Nanobody replacements against a bacterial ABM domain-containing protein

Target sequence: MILVLGTVRLAPDNLERARAAMDAVISASRAEDGCIAYSYAQDVLDPTIVHVVEKWRDRETLDAHFRTPHLQEWRATWDDIGITDRKLTIFDIDEGSPI

Starting nanobody: QVQLVESGGGVVQPGRSLRLSCAASGSLSGIISVGWYRQAPGKQRELVASIIVKGSITNYADSVKGRFTISRDNSKNTMYLQMNSLKPEDTAVYYCYALQVADIGGGRRRAYVYWGQGTQVTVSS

The predicted pose of the binder on its target:
């Protein structure tokens, strides 16, 4: 299983303008084969931070995600909506245990 | 299923204009974005322009900004790419695409990408 974690910066004033684009990429990514989780979340203490959480079945399905049109469309919006400072890390993980 | 048919390609001189069309048919529920890619000989397919349907958000590659305009006519299920001030670098096969998120039963959804067959645009003197 693959975990992708990290952050981007997005001015809070731009979040409302970005919602339709975020809806498009999140909805399409969640519908991909091998997508287990895909979420963007605004930090409650620093509203300029958006947390990115993704889970993928394997590296092959993550690599297929990188080639999708909806990811390329999403990346094309970044300059207009003001996404900056993207810091994401890929981890190999097991299934884990509930707590 | 979604079927896409491009038209409007051709051979033109530099500085001229072309308008590409992409007619969509079939099961069009759940289309969330549409647009154009192009592929020049020996190069990778690249995004040219797109529309994210929700919010009507248009996007353009930097190489075409200010010269190309993407639009839709919902009454005809057709999208257009107006290409002005064409350059030899715009020579490529142009493909329309549609991205669908469709219900497949049992509360499940699946993403599908549909491509047209392509239309050749050649810009030469």
């Amino acid at each position: 299983m693959i975990l992708v974690l990290g952050t981007v910066r997005l001015a809070p004033d731009n979040l409302e303008r970005a919602r339709a684009a975020m809806d498009a990429v999140i909805s399409a990514s969640r519908a991909e084969d091998g997508c287990i989780a895909y979420s963007y979340a605004q930090d409650v203490l620093d509203p300029t931070i958006v947390h990115v959480v993704e889970k993928w079945r394997d590296r092959e399905t993550l690599d297929a995600h990188f080639r999708t049109p909806h990811l390329q469309e999403w990346r094309a919006t970044w300059d207009d909506i003001g996404i900056t400072d993207r810091k994401l890390t890929i981890f190999d993980i097991d299934e884990g245990s509930p707590i | 299923q979604v079927q896409l048919v491009e038209s409007g390609g051709g051979v033109v001189q530099p500085g001229r204009s072309l308008r590409l069309s992409c007619a969509a048919s079939g099961s069009l529920s759940g289309i969330i974005s549409v647009g154009w890619y192009r592929q020049a000989p020996g190069k990778q397919r690249e995004l040219v322009a797109s529309i994210i349907v929700k919010g009507s958000i248009t996007n353009y590659a930097d190489s075409v900004k200010g010269r190309f305009t993407i639009s839709r006519d919902n009454s005809k299920n057709t999208m257009y790419l107006q290409m002005n001030s064409l350059k030899p670098e715009d020579t490529a096969v142009y493909y329309c695409y549609a991205l669908q998120v469709a219900d497949i039963g049992g509360g499940r959804r699946r993403a599908y990408v549909y491509w047209g067959q392509g239309t050749q645009v050649t810009v030469s003197s």

The site lay mainly on two helical stretches of the target, an alanine-rich one from A20 to A31, which includes D23, and another from P69 to T77, which includes H70 and E73. Numbering is sequential along each chain, not by an antibody scheme. Structures and binding effects alike were evaluated in silico, not measured. Each round tested one binder replacement against the baseline, the best design up to that point.

With V113E applied in CDR3, predicted binding was reduced. Glutamate still lay against target P69, as valine had, but put a charge beside a nonpolar ring. Binder Y37 gained a hydrogen bond to the P69 backbone, while binder Y97 lost its bond to target E73 and binder I57 left target A20 and A21.

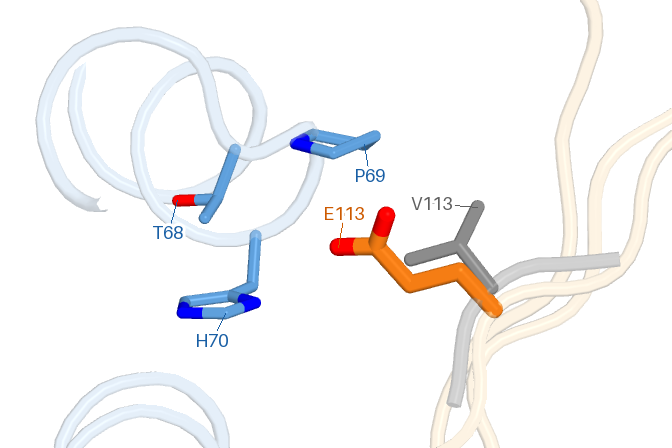
V113E near target T68, P69 and H70, with the old side chain gray, the new one orange and target residues blue. Only one of the repeated predictions is pictured each time, with dashes for its possible hydrogen bonds; the discussion ignores those that don't recur across predictions.

The S50K variant, in CDR2, was predicted to bind far more loosely. Serine had rested against target E73, and with lysine the complex could not be modelled reliably. Despite its complementary charge, lysine was probably too long for the space.

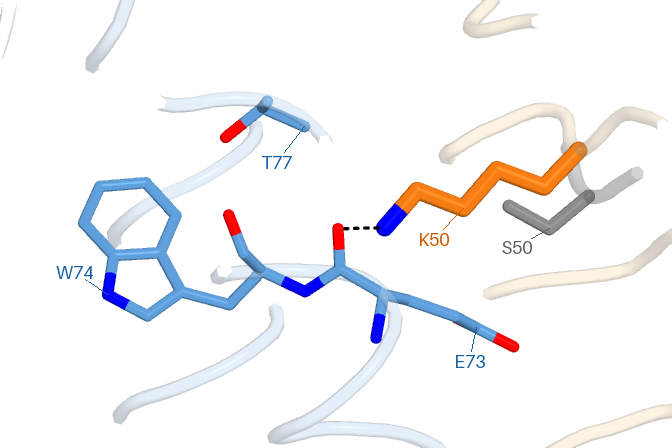
S50K with target E73, W74 and T77.

Predicted affinity declined steeply with Y97R in CDR3. Tyrosine had packed against target P69 and E73 and hydrogen-bonded to E73. Arginine gave no dependable binding arrangement, suggesting that a positive charge could not stand in for the ring and its hydroxyl.

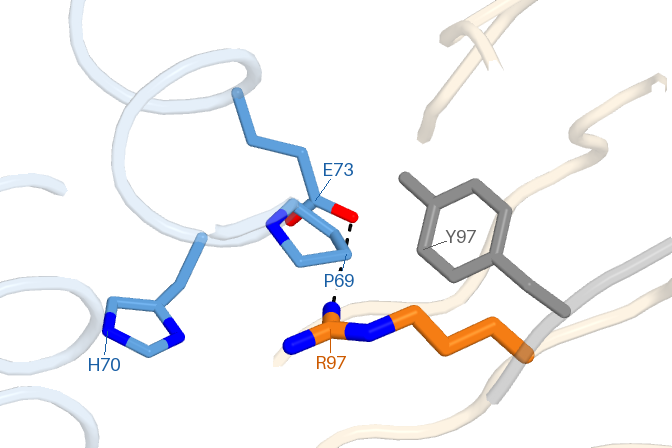
Y97R with target P69, H70 and E73.

For modelled binding, L99R in CDR3 was highly detrimental. Leucine had leaned on target H70, whereas the arginine variant had no well-defined position on the target. The long, charged side chain may not have fitted there.

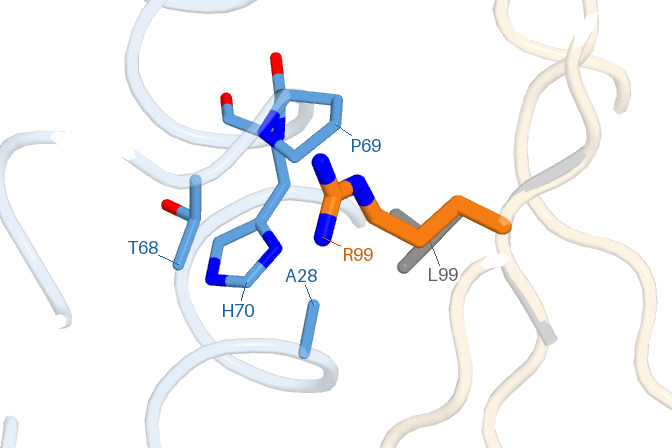
L99R laid onto the earlier design's pose, with target A28, T68, P69 and H70.

With G55L in CDR2, expected binding was greatly reduced. Glycine had just grazed target A20, and leucine left the docking uncertain. The loop may have needed the clearance or backbone freedom that glycine allows.

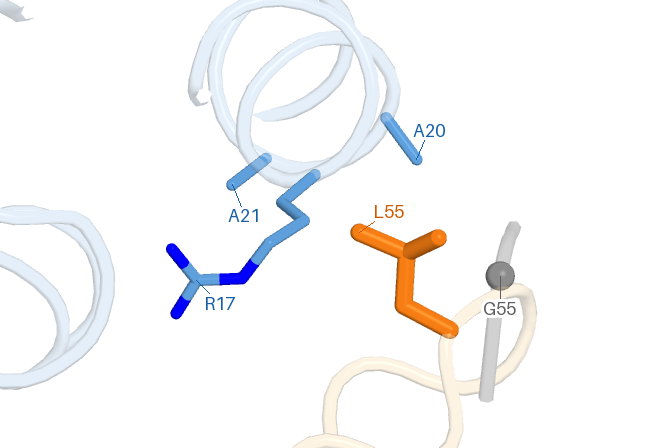
G55L with target R17, A20 and A21.

S33T in CDR1 was predicted to loosen binding considerably. Serine had hydrogen-bonded to target E73, but threonine only brushed E73 and A24, perhaps because its methyl group misaligned the hydroxyl. Binder L47 gained contact with E73, while binder I57 and N59 lost target A21 and A76, respectively.

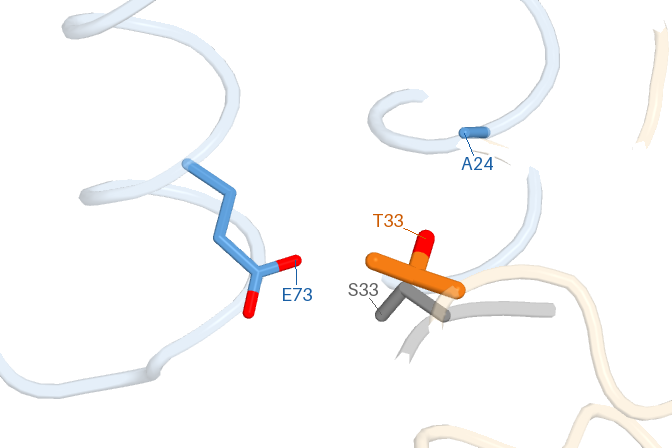
S33T with target A24 and E73.

Computed affinity declined with S33I. Isoleucine packed against target A24, H70 and E73 but could not make serine's hydrogen bond, and the A21 and A76 contacts were again lost. Binder S50 traded packing on E73 for a hydrogen bond, binder N59 also bonded to E73, and binder Y37 bonded to target Q72. These gains may explain why isoleucine cost less than threonine.

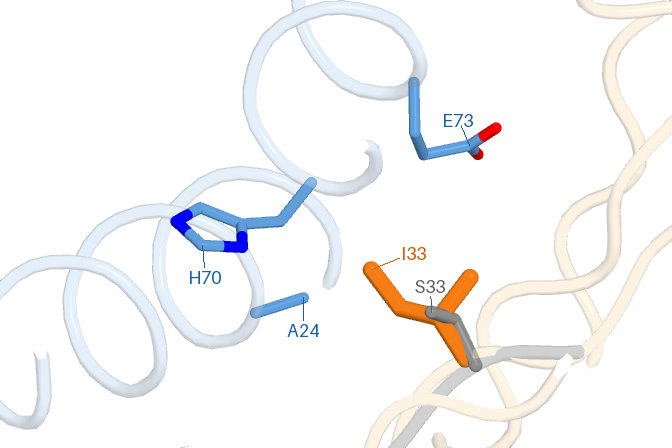
S33I with target A24, H70 and E73.

G55S was strongly detrimental to predicted binding. In place of glycine's light touch on target A20, there was no trustworthy model of the complex. Since small serine fared like leucine, the loop may have depended on a backbone shape peculiar to glycine.

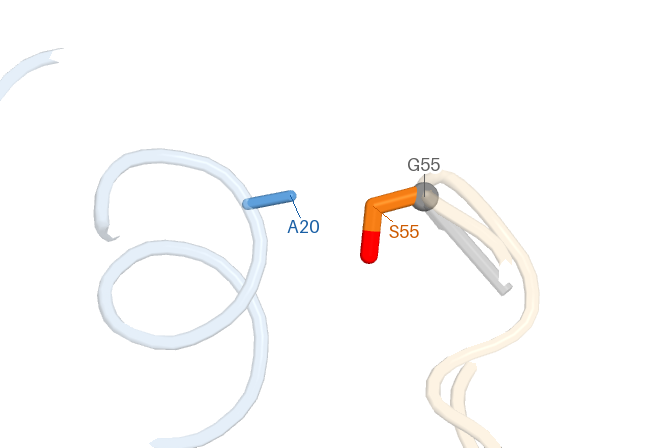
G55S with target A20.

With K54S in CDR2, modelled binding was reduced. Lysine had formed a salt bridge with target D23, while the short, neutral serine only skimmed A20. A new hydrogen bond from binder S50 to target E73 apparently did not make up for the lost charge pair.

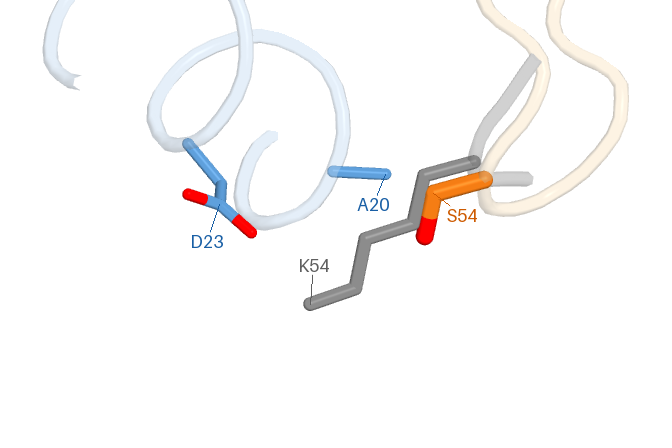
K54S with target A20 and D23.

The R110T variant, in CDR3, was expected to bind more loosely. Both side chains made only marginal contact with target A31, and binder S50 gained a hydrogen bond to target E73. The contacts did not explain the decline.

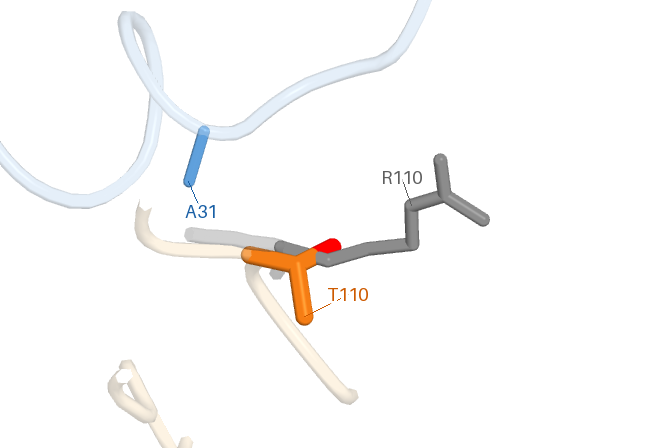
R110T with target A31.

Predicted affinity improved with V53F in CDR2. Neither valine nor phenylalanine touched the target consistently, and binder I52 lost its contact with target A21. The contacts offered no explanation, though the ring may have helped shape the loop. V53F joined the baseline.

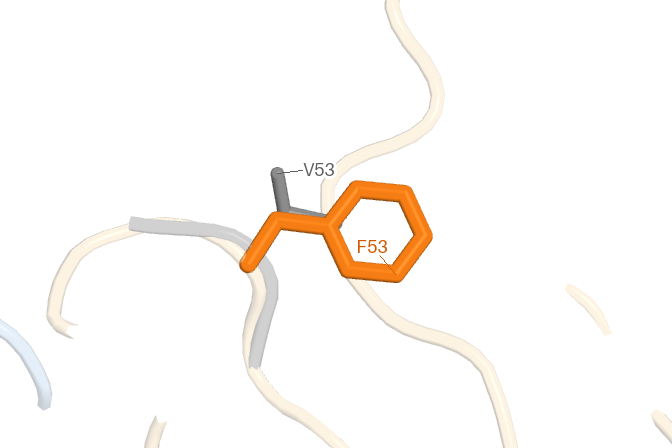
V53F, with no target residue close enough to be drawn.

R110F was detrimental to computed binding. Phenylalanine packed against target D33, where arginine had only grazed A31. As threonine had also done worse, arginine's charge may have mattered near the acidic E32 and D33 of the target, although no salt bridge appeared.

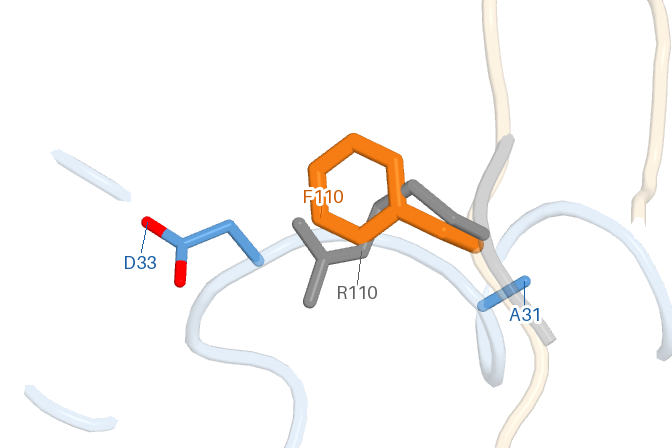
R110F with target A31 and D33.

With I52W in CDR2, predicted binding fell sharply. Isoleucine had packed against target E73 in this baseline, and the tryptophan variant could not be placed with confidence. Its double ring was probably too bulky to sit between the target's helices.

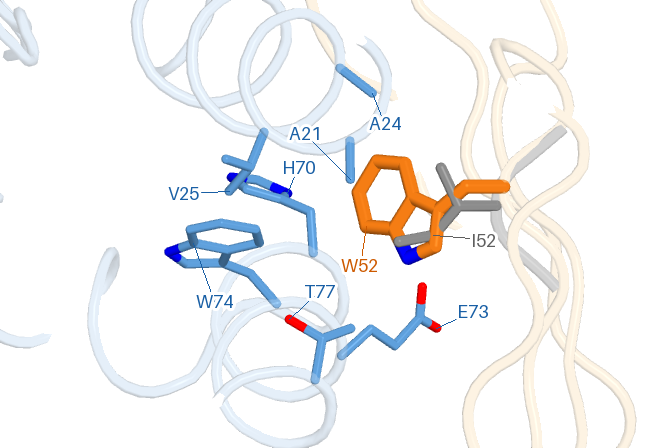
I52W with target A21, A24, V25, H70, E73, W74 and T77.

The Y97E variant was predicted to bind much more loosely. Glutamate kept contact with target P69 but replaced tyrosine's hydrogen bond to E73 with a nearby like charge, which was likely repulsive. Binder Y37 gained a hydrogen bond to E73, and binder L47 and I52 gained packing on target E73 and A21, evidently too little to compensate.

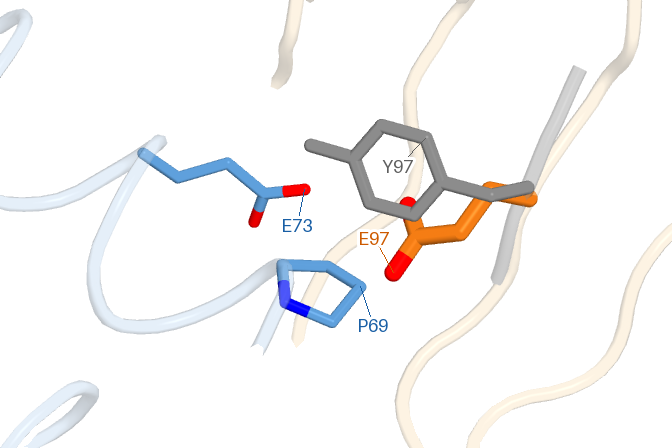
Y97E with target P69 and E73.

Modelled affinity stayed about level with I32G in CDR1. Isoleucine had packed against target A24, and glycine made no lasting contact, so that packing seemed to contribute little. The baseline kept I32.

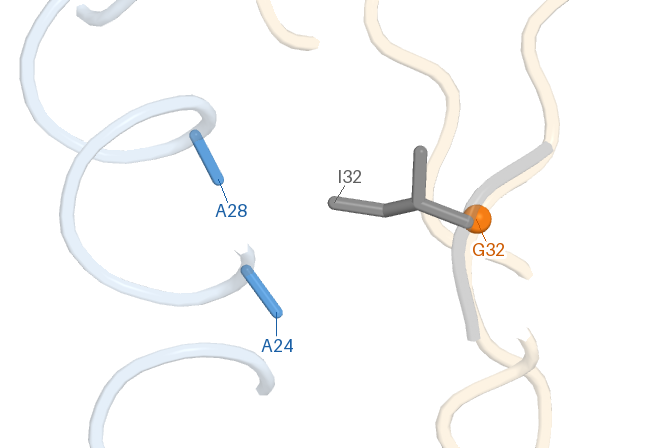
I32G with target A24 and A28.

For expected binding, S33H was severely detrimental. Serine's hydrogen bond to target E73 gave way to a complex with no reliable geometry. All three larger residues tried here did worse, suggesting a need for a small, precisely placed hydroxyl.

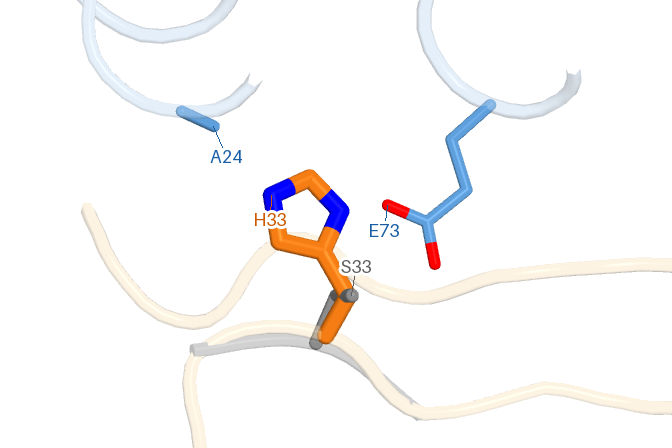
S33H laid onto the earlier design's pose, with target A24 and E73.

With L99N applied, predicted binding was enhanced. Leucine's packing against target H70 was exchanged for a hydrogen bond from asparagine to E73. Unlike arginine, asparagine is close to leucine in size, so it could probably offer a donor to the carboxylate without crowding. L99N joined V53F in the baseline.

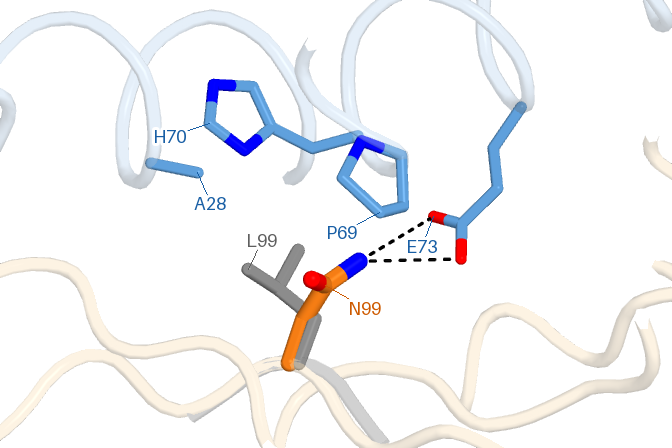
L99N with target A28, P69, H70 and E73.

The V101T variant, in CDR3, was computed to bind more loosely. Valine had packed against target A28, while threonine only brushed A28 and A31, and binder I32 lost contact with target A24. Swapping a methyl for a hydroxyl likely made a poorer match to these alanines.

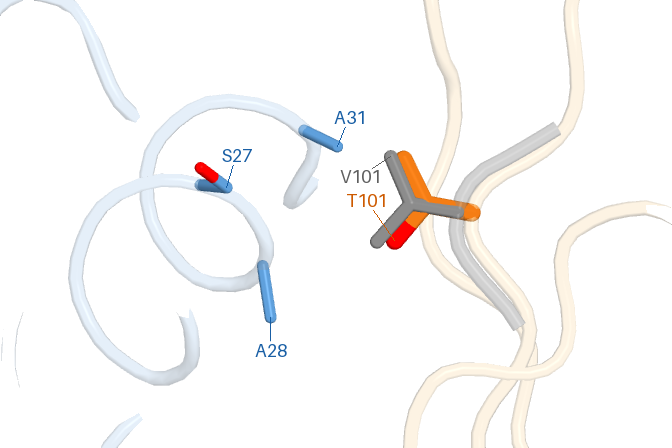
V101T with target S27, A28 and A31.

Predicted affinity declined with Y97F. Phenylalanine kept the packing against target P69 and E73 but lacked the hydroxyl that bonded to E73, and binder N59 lost contact with target T77. The loss was smaller than with arginine or glutamate in earlier baselines, suggesting that ring and hydroxyl both contributed.

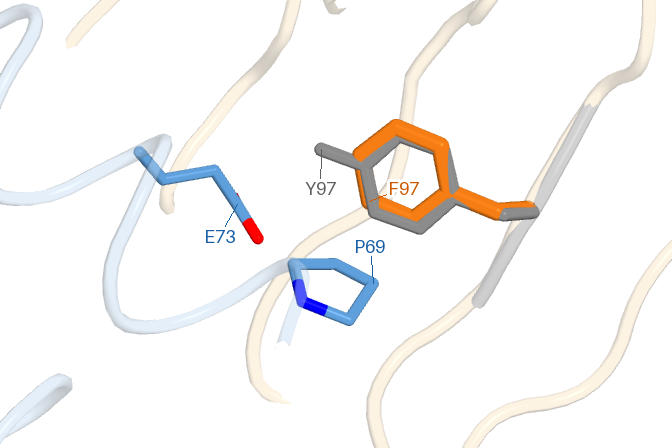
Y97F with target P69 and E73.

The best design carried V53F and L99N. It was predicted to bind far better than the starting nanobody, with a confidently modelled interface.

Final sequence: QVQLVESGGGVVQPGRSLRLSCAASGSLSGIISVGWYRQAPGKQRELVASIIFKGSITNYADSVKGRFTISRDNSKNTMYLQMNSLKPEDTAVYYCYANQVADIGGGRRRAYVYWGQGTQVTVSS

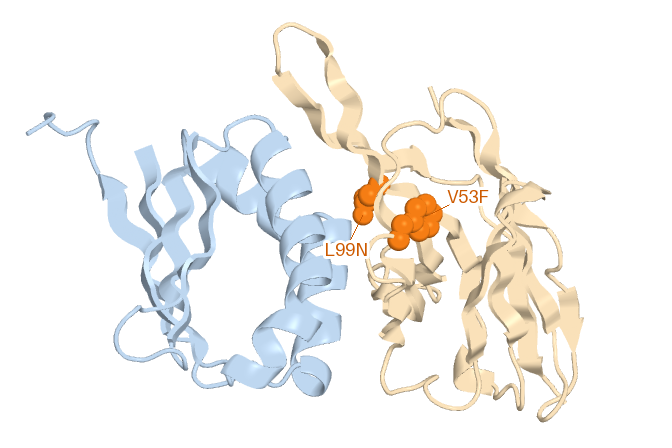
The final complex, with the target pale blue, the binder pale orange and the side chains that differ from the start as orange spheres.

The predictions favored a binder that surrounded target E73 with neutral hydrogen-bond donors of the right size: serine at 33, tyrosine at 97 and asparagine at 99. Around these, they favored nonpolar valines at binder 101 and 113 against target A28 and P69, and lysine at 54 to pair with target D23. In the final model, binder Y37 and W115 also covered P69, binder I52 and I57 met the alanine-rich helix, and binder A111 made a backbone hydrogen bond with target A31, though these roles were not tested individually. Glycine at 55, phenylalanine at 53 and arginine at 110 were preferred despite little direct contact, while the side chain at 32 seemed dispensable. The predictions disfavored larger residues at binder 33 and 55, tryptophan at 52, long positive side chains at 50, 97 and 99, glutamate at 97 and 113, and a polar group at 101.